# Edits to a minibinder against a Micromonosporaceae anti-sigma factor antagonist

Target, an anti-sigma factor antagonist: MTLSITTSTLADGAVEVSPRGEIDVENAYEIREAVAAQLSAGCPVRIELNMRHVTFIDSVGISALVAAFQLAGVSGVKLVVTRPSRFAHRQLWVTGLLGLFGNPQPFEESVTA

Starting 75-residue minibinder: SRASERIREIFERFLDEFEDEISPELLAWLRRVKEVLSAEFLLRIAEDFGESGVMARAADYFRRMREEYEAEASQ

Here is the predicted structure of the unmutated complex.
């Protein structure tokens, strides 16, 4: 088991859901459930799925992201991906999902000059 | 393949039957990608809507379509 999920409220009233690790058939449902819990607990202005720390995701994981998007959408809440790791960005790109999730830029560790 | 063509037909019927339940952005995405993604992946996405409870009526739809497909394959 290599997935943990944290959630925080952002200053503008958005909720950030941050999975860490590998998303596969054993744990993909946790992503949808985390999003559902936030929709049930309040009225977030947006849900941001921060995929900075996602090191693996397969087709079952991608499908869970789509299900989470639908759940938020029927509640009138926009779900976007933010700061995806390069791996997660590539997986969203090859499946055509970048546009659906807000055309996120991949996370790059800044080298501060 | 004939199985992939059948799956795409099931997927297209799904989109038409449930278009009022699918969020508009997602519906537009699904209609666009059905031409470029594998039929099996599209079906997995739609089945997850039913199995996860996101669209409860979809689970029954896909159960019926799966039964029809298996019946046809055994002929």
């Amino acid at each position: 088991m290599t997935l943990s999920i944290t959630t925080s409220t952002l200053a503008d009233g958005a909720v950030e859901v941050s999975p860490r690790g590998e998303i596969d058939v054993e744990n993909a449902y946790e992503i949808r459930e985390a999003v559902a819990a936030q929709l049930s607990a309040g009225c977030p202005v947006r849900i941001e799925l921060n995929m900075r720390h996602v090191t693996f995701i397969d087709s079952v994981g991608i499908s869970a992201l789509v299900a989470a998007f639908q759940l938020a959408g029927v509640s009138g809440v926009k779900l976007v991906v933010t700061r995806p790791s390069r791996f997660a960005h590539r997986q969203l790109w090859v499946t055509g999902l970048l546009g659906l999730f807000g055309n996120p830029q991949p996370f790059e560790e800044s080298v501060t000059a | 393949s004939r199985a992939s063509e059948r799956i795409r037909e099931i997927f297209e019927r799904f989109l038409d039957e449930f278009e009022d339940e699918i969020s508009p952005e997602l519906l537009a995405w699904l209609r666009r990608v059905k031409e470029v993604l594998s039929a099996e992946f599209l079906l997995r996405i739609a089945e997850d809507f039913g199995e996860s409870g996101v669209m409860a009526r979809a689970a029954d739809y896909f159960r019926r379509m799966r039964e029809e497909y298996e019946a046809e394959a055994s002929q």

The site lay mainly along a target helix bearing Ser59, Ile62, Ser63, Val66, Phe69 and Gln70, beside nonpolar Leu97 and Leu100 and charged Lys78. The binder met it chiefly with helices 2 and 3. All structures and outcomes were computed predictions, not laboratory measurements. Each mutant was built on and compared with the best design so far, the baseline. Residues below are the binder's unless marked as the target's.

(1) The predicted outcome of Glu25→Ile, Ile45→Phe and Asp48→Glu was a large loss of target engagement. No reliable pose emerged. Ile could not preserve the salt bridge from Glu25, in helix 2, to target Lys78. In helix 3, Ile45 and Asp48 had both contacted target Ser63, which larger side chains may have crowded.

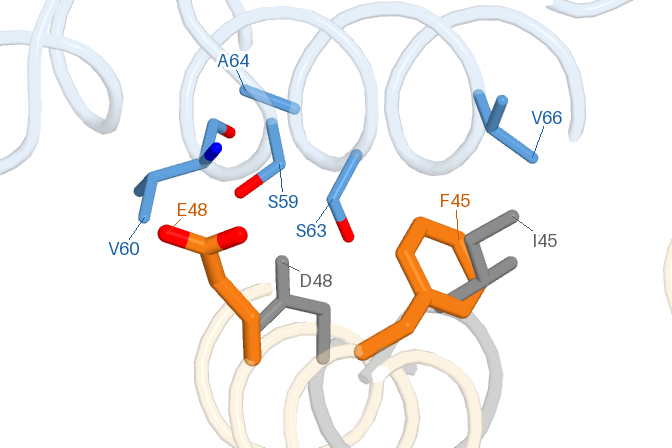
Asp48→Glu and Ile45→Phe laid onto the earlier pose near target Ser63 and Val66, with old side chains gray, new ones orange and target residues blue. Here and below, any dashes link polar atoms that lie close in one sampled model; the discussion ignores those that don't recur across predictions.

(2) With Leu37→Lys and Asp48→Glu, the modelled interface was about as good as the baseline's. Glu48 traded the hydrogen bond to target Ser63 for a salt bridge with target Arg32 and packing on target Ser63 and Ala64. Loop position 37 stayed peripheral, and Ser23 lost its backbone hydrogen bond to target Gln70.

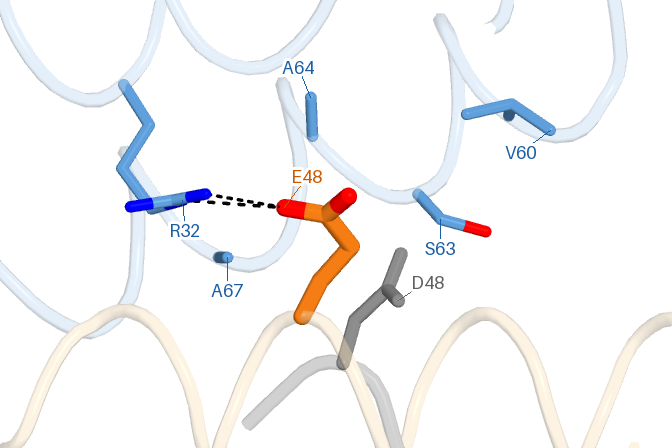
Asp48→Glu near target Arg32, Ser63 and Ala64.

(3) For Ser23→Gly, Glu25→Thr and Ser52→His, the predicted change in binding was a large decrease. The complex could not be modelled confidently. Thr lacked the charge to pair with target Lys78, and Gly may have loosened the loop that hydrogen-bonded to target Gln70. Ser52 had only grazed target Arg32.

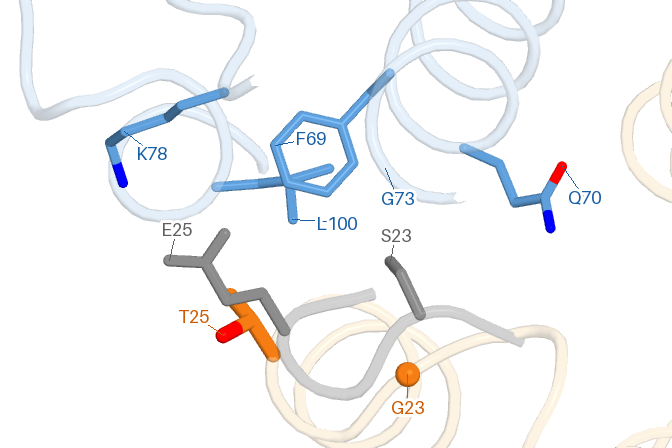
Glu25→Thr and Ser23→Gly near target Phe69, Gln70 and Lys78.

(4) After Arg32→Pro and Leu37→Gly, the binder was expected to bind far more loosely. Its placement became uncertain. Proline could not replace the hydrogen bond from binder Arg32 to the backbone of target Gly96, and probably disrupted helix 2. Leu37 had made little contact.

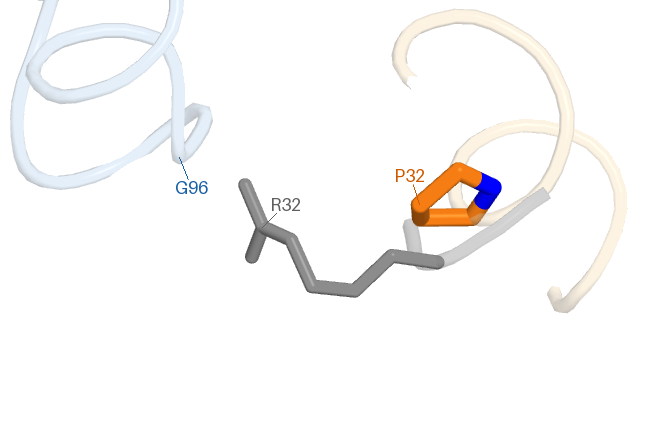
Arg32→Pro laid onto the earlier pose beside target Gly96.

(5) With Ser23→His and Leu26→Ile in place, the binder was predicted to outperform the baseline. His23 kept the backbone hydrogen bond to target Gln70 and added packing on target Phe69. Ile26, in helix 2, retained Leu's contacts with target Val66, Phe69, Gln70 and Leu100. The added ring contact was a plausible cause, although neither edit was tested alone. Both were carried forward.

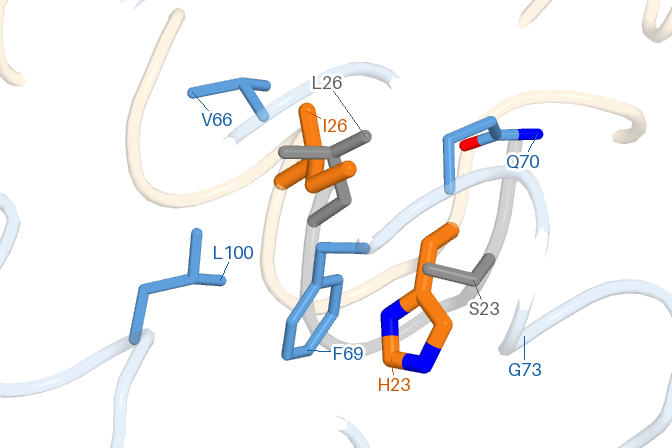
Leu26→Ile and Ser23→His near target Val66, Phe69, Gln70 and Leu100.

(6) Glu21→Asp, Ile26→Arg and Phe49→Ile were predicted to weaken binding greatly. No dependable pose remained. Arg brought charge to a position that had faced a largely nonpolar patch, a likely mismatch. The edits also shortened Glu21 in helix 1, whose backbone had bonded to target Gln70, and removed the ring that had covered target Val66, Ala67 and Gln70.

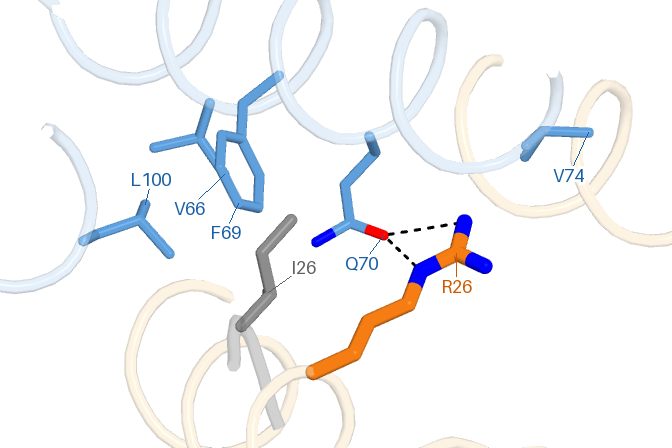
Ile26→Arg near target Val66, Phe69 and Leu100.

(7) The computed outcome of Glu21→Leu and Ile26→Met was a large loss. No convincing complex formed. Flexible Met may have fitted against target Val66 and Phe69 less well than a branched side chain, but the old contacts did not explain so large an effect.

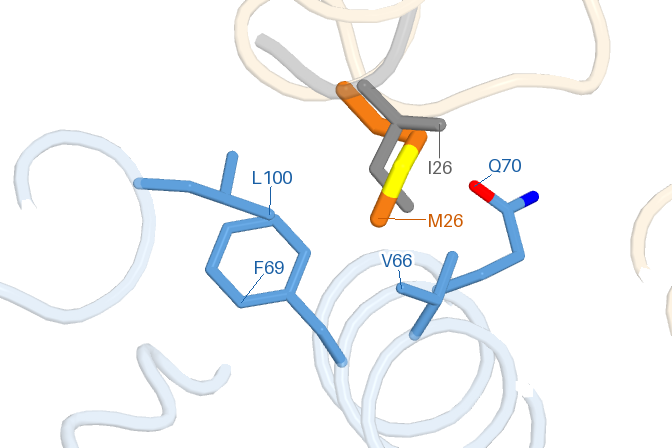
Ile26→Met near target Val66, Phe69 and Leu100.

(8) With Phe41→Ile and Asp48→Leu, the modelled interface was far worse than the baseline's. In helix 3, Phe41 had covered target Ser59, Ile62 and Ser63, whereas the smaller Ile met only target Val60. Leu48 packed on target Tyr29, Ser63 and Ala64 and made a backbone hydrogen bond to target Arg32, but lost the bond to target Ser63. Glu25 shifted from target Lys78 toward target Leu100, suggesting an altered seating.

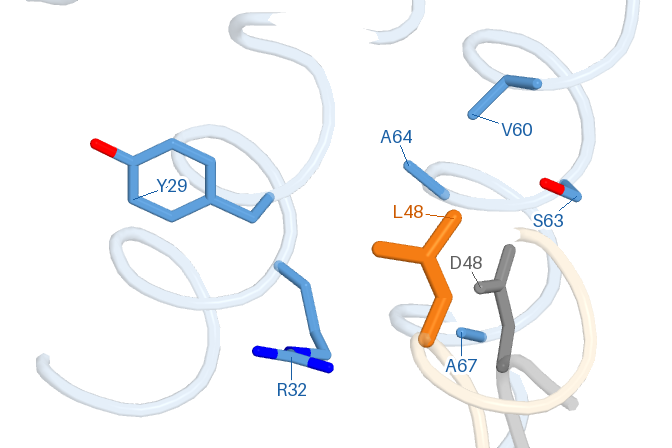
Asp48→Leu near target Tyr29, Arg32, Ser63 and Ala64.

(9) For Leu37→Ala, Asp48→Glu and Met55→Glu, predicted binding fell sharply. The pose was unreliable. Glu48 had been tolerated in mutant 2, and neither loop residue, Leu37 or Met55, had steadily touched the target. An effect on the binder's own fold was possible, but the contacts offered no explanation.

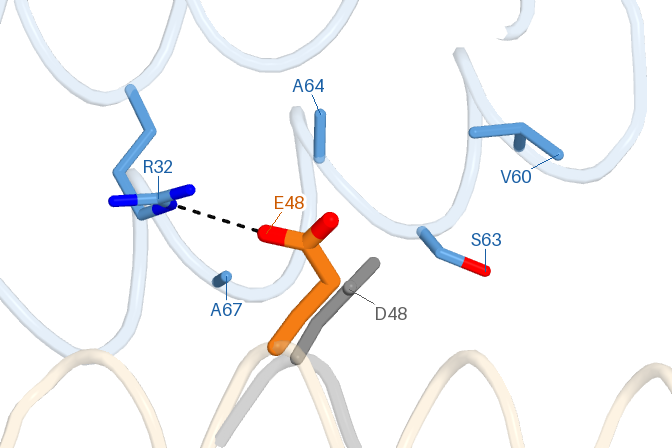
Asp48→Glu near target Arg32, Ser63 and Ala64.

(10) After Ile26→Leu, Asp48→Gln and Val54→Ser, the binder was expected to bind far more tightly. Leu26 kept the same partners. Gln48 gave up the hydrogen bond to target Ser63 for one to target Arg32, and packed on target Arg32, Ser63 and Ala64. Glu51 gained a backbone hydrogen bond to that arginine, while loop residue Ser54 kept target Leu71 but released target Gln70. A longer polar side chain at 48 plausibly helped anchor helix 3, although no edit was isolated. All three entered the baseline.

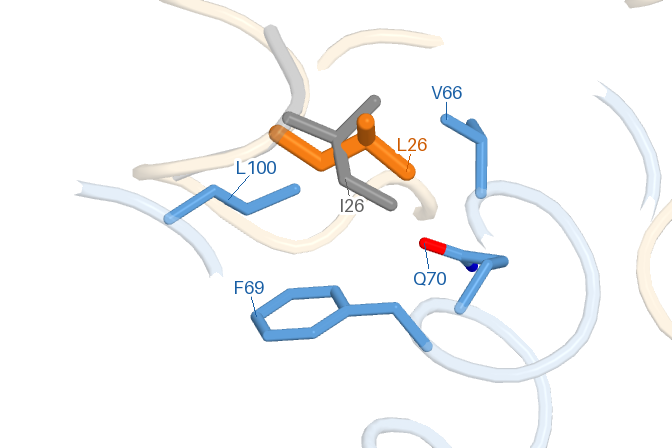
Ile26→Leu near target Val66, Phe69, Gln70 and Leu100.

(11) With Arg44→Asp and Met55→Ile in place, the binder roughly matched the baseline in prediction. In helix 3, Asp44 replaced packing on target Ser59 with a hydrogen bond and still met target Val60, so a positive charge seemed unnecessary there. Position 55 stayed marginal, and Glu51 lost its backbone bond to target Arg32.

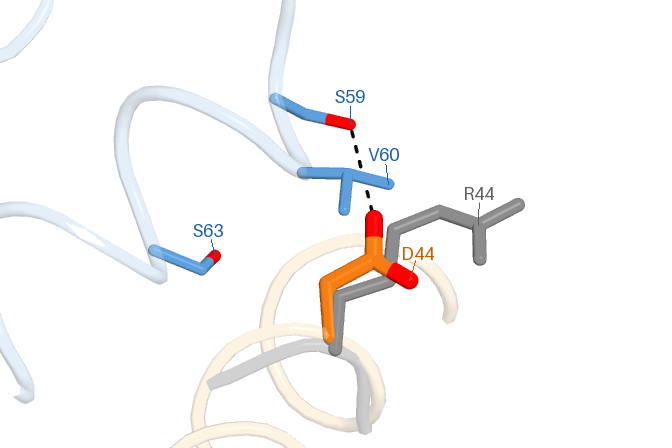
Arg44→Asp near target Ser59 and Val60.

(12) Ala59→Gly and Glu68→Ala were predicted to leave binding about unchanged. Both positions lay in helix 4, without steady target contact before or after.

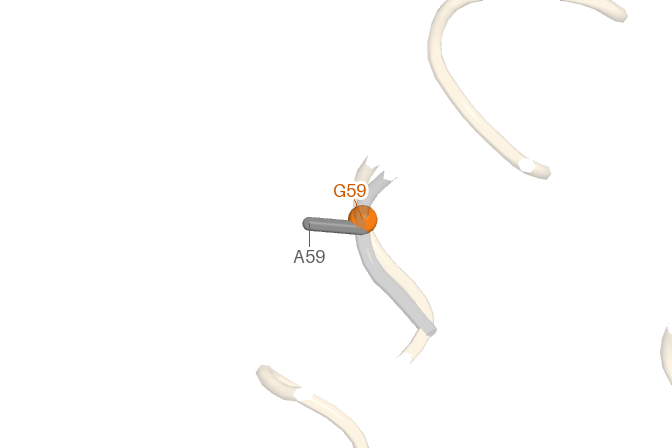
Ala59→Gly, with no target residue close enough to be drawn.

(13) The predicted outcome of Arg44→Leu and Ser52→Glu was a large loss. Leu44 still packed on target Ser59 and Val60, and Glu52 formed a salt bridge with target Arg32. However, Gln48 lost its packing on that arginine, and Ile45 and Glu51 lost backbone hydrogen bonds to target Ser63 and Arg32, respectively. The new pairing may have displaced a better network along helix 3.

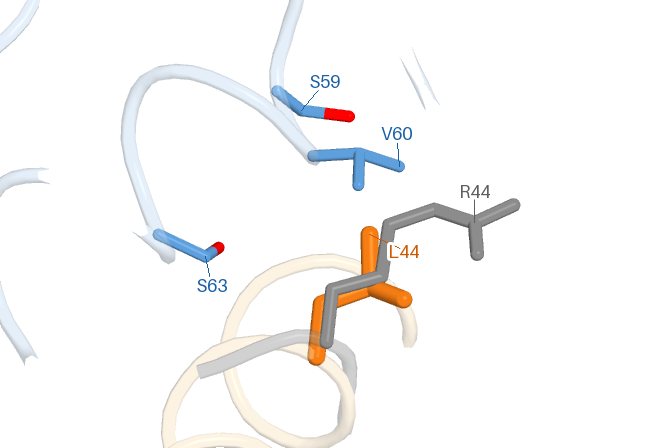
Arg44→Leu near target Ser59 and Val60.

(14) With Met55→Ile, Ala56→Glu and Phe62→Tyr, the modelled interface was worse than the baseline's. Position 55 still only brushed target Gln70, and the other two remained out of contact. Trp29 gained a hydrogen bond to the backbone of target Gly96, but Ile45 and Glu51 lost their backbone bonds. Since mutant 11 had tolerated Ile55, an indirect effect from the loop at 56 or helix 4 at 62 seemed likelier.

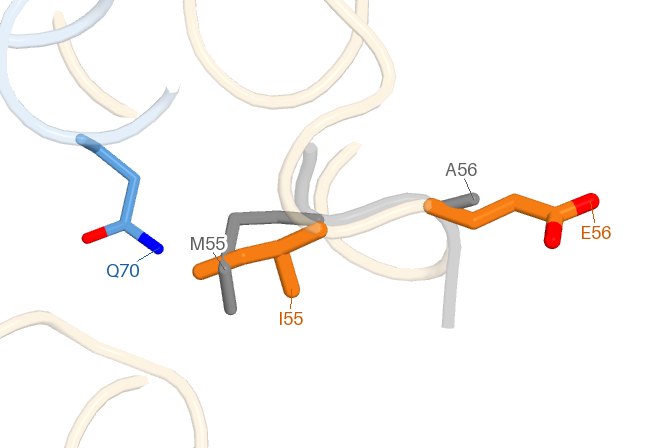
Met55→Ile and Ala56→Glu near target Gln70.

(15) For Gln48→Met, Phe49→Trp and Ser52→Tyr, the predicted change in binding was a large decrease. Met48 lost the hydrogen bond and packing with target Arg32. Trp49 kept target Gln70 but lost target Val66 and Ala67. Although Tyr52 gained packing on target Arg32, Ala67 and Leu71, the backbone bonds of Ile45 and Glu51 disappeared, suggesting that the added bulk unseated helix 3.

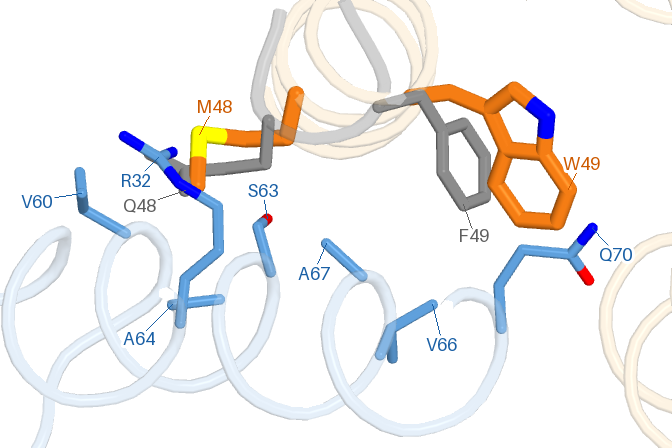
Gln48→Met and Phe49→Trp near target Arg32, Val66, Ala67 and Gln70.

(16) After Trp29→Ile, Arg44→Gln and Ile45→Tyr, the binder was expected to bind far more loosely. No trustworthy pose was found. Trp29, in helix 2, had packed on target Val66 and Leu97 and hydrogen-bonded to the backbone of target Thr95, a double role Ile could not fill. Tyr45 may have crowded target Ser63, as suspected for Phe in mutant 1.

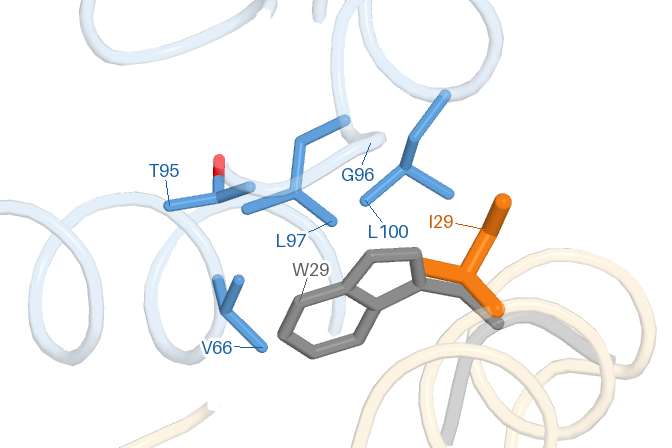
Trp29→Ile near target Val66, Thr95 and Leu97.

(17) With Phe49→Gln, Glu51→Asp and Met55→Phe in place, the binder was predicted to perform much like the baseline. Gln49 kept target Ala67 and Gln70 but lost target Val66. Asp51 retained the backbone bond to target Arg32 without the salt bridge, and Ile45 and Ser54 lost packing. New packing of Phe55 on target Gln70 may have compensated.

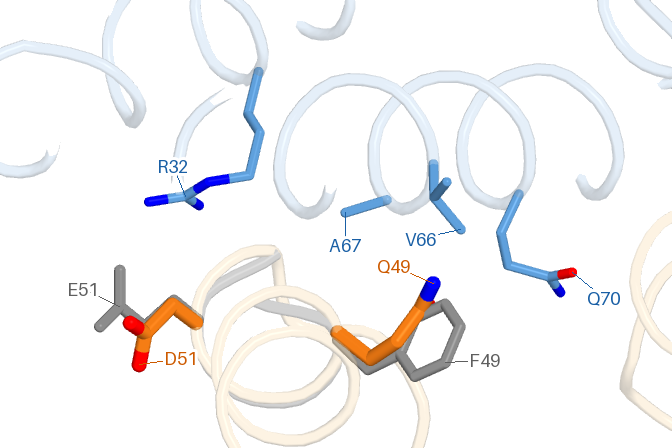
Phe49→Gln and Glu51→Asp near target Arg32, Val66, Ala67 and Gln70.

(18) Glu25→Asp, Trp29→Phe and Arg32→Gln were predicted to weaken binding greatly. Asp25 kept the charge but lost the salt bridge to target Lys78, probably being too short. Phe29 packed on target Gly96 and Leu97 but lost target Val66 and, lacking the indole NH, the bond to target Thr95. Position 32 lost an already faint contact, and Ile45 left target Ser63.

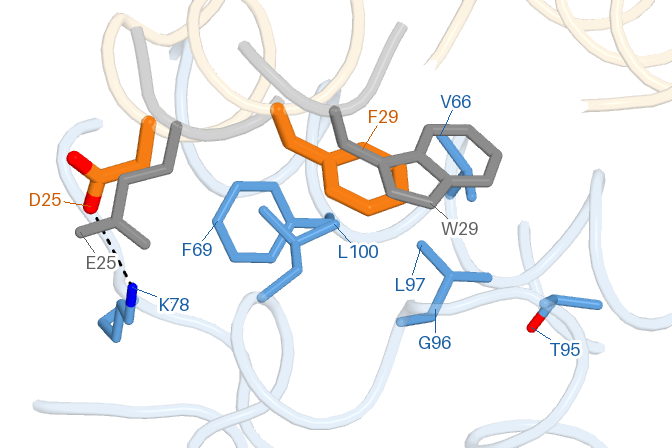
Trp29→Phe and Glu25→Asp near target Val66, Lys78, Thr95 and Leu97.

(19) The computed outcome of Glu21→Lys, Trp29→Glu and Arg44→Glu was a large loss. Lys21 preserved the backbone bond to target Gln70, and Glu44 made the same contacts as the tolerated Asp44. Glu29 met only target Leu100, abandoning target Val66, Thr95 and Leu97, and helix 3 lost contacts with target Arg32 and Ser63. Charge in place of the large ring was the likeliest cause.

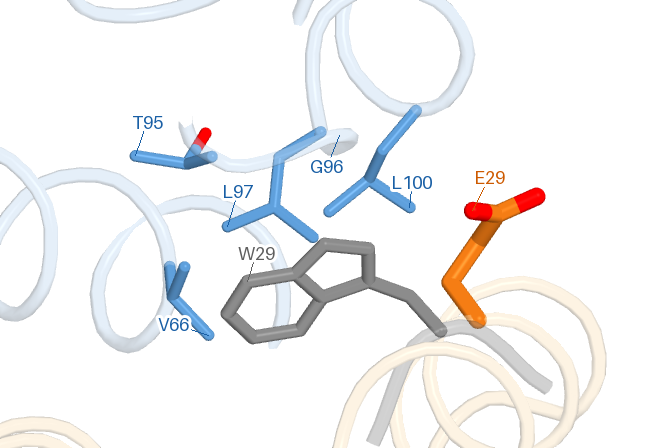
Trp29→Glu near target Val66, Thr95, Leu97 and Leu100.

The best design was mutant 10, which differed from the start by Ser23→His, Asp48→Gln and Val54→Ser. Its interface was modelled confidently, and it was predicted to bind far better than the start.

Final sequence: SRASERIREIFERFLDEFEDEIHPELLAWLRRVKEVLSAEFLLRIAEQFGESGSMARAADYFRRMREEYEAEASQ

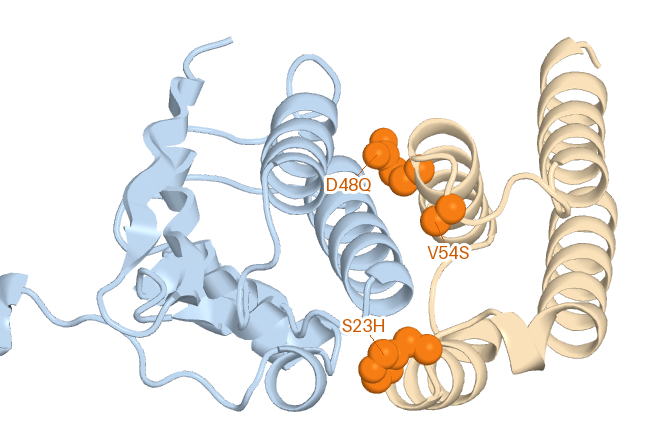
The final complex, with the target pale blue, the binder pale orange and side chains that differ from the start as orange spheres.

Although edits were only tested in combination, the predictions favored a nonpolar core in helix 2: Leu or Ile at 26 against target Val66, Phe69 and Leu100, and Trp29 packing on target Leu97 while bonding to the target backbone. Beside it, they favored His23 on target Phe69 and Glu25, long enough to reach target Lys78. In helix 3, they favored Phe41 over target Ile62, Ile45 at target Ser63, and polar Gln48 joining Glu51 at target Arg32, followed by a small Ser54. Positions 44 and 49 accepted Asp and Gln, respectively, without improvement. The predictions disfavored mutants that replaced Trp29 or Glu25, put charge at 26 or proline in helix 2, made 48 nonpolar, or added bulk at 45 or 52.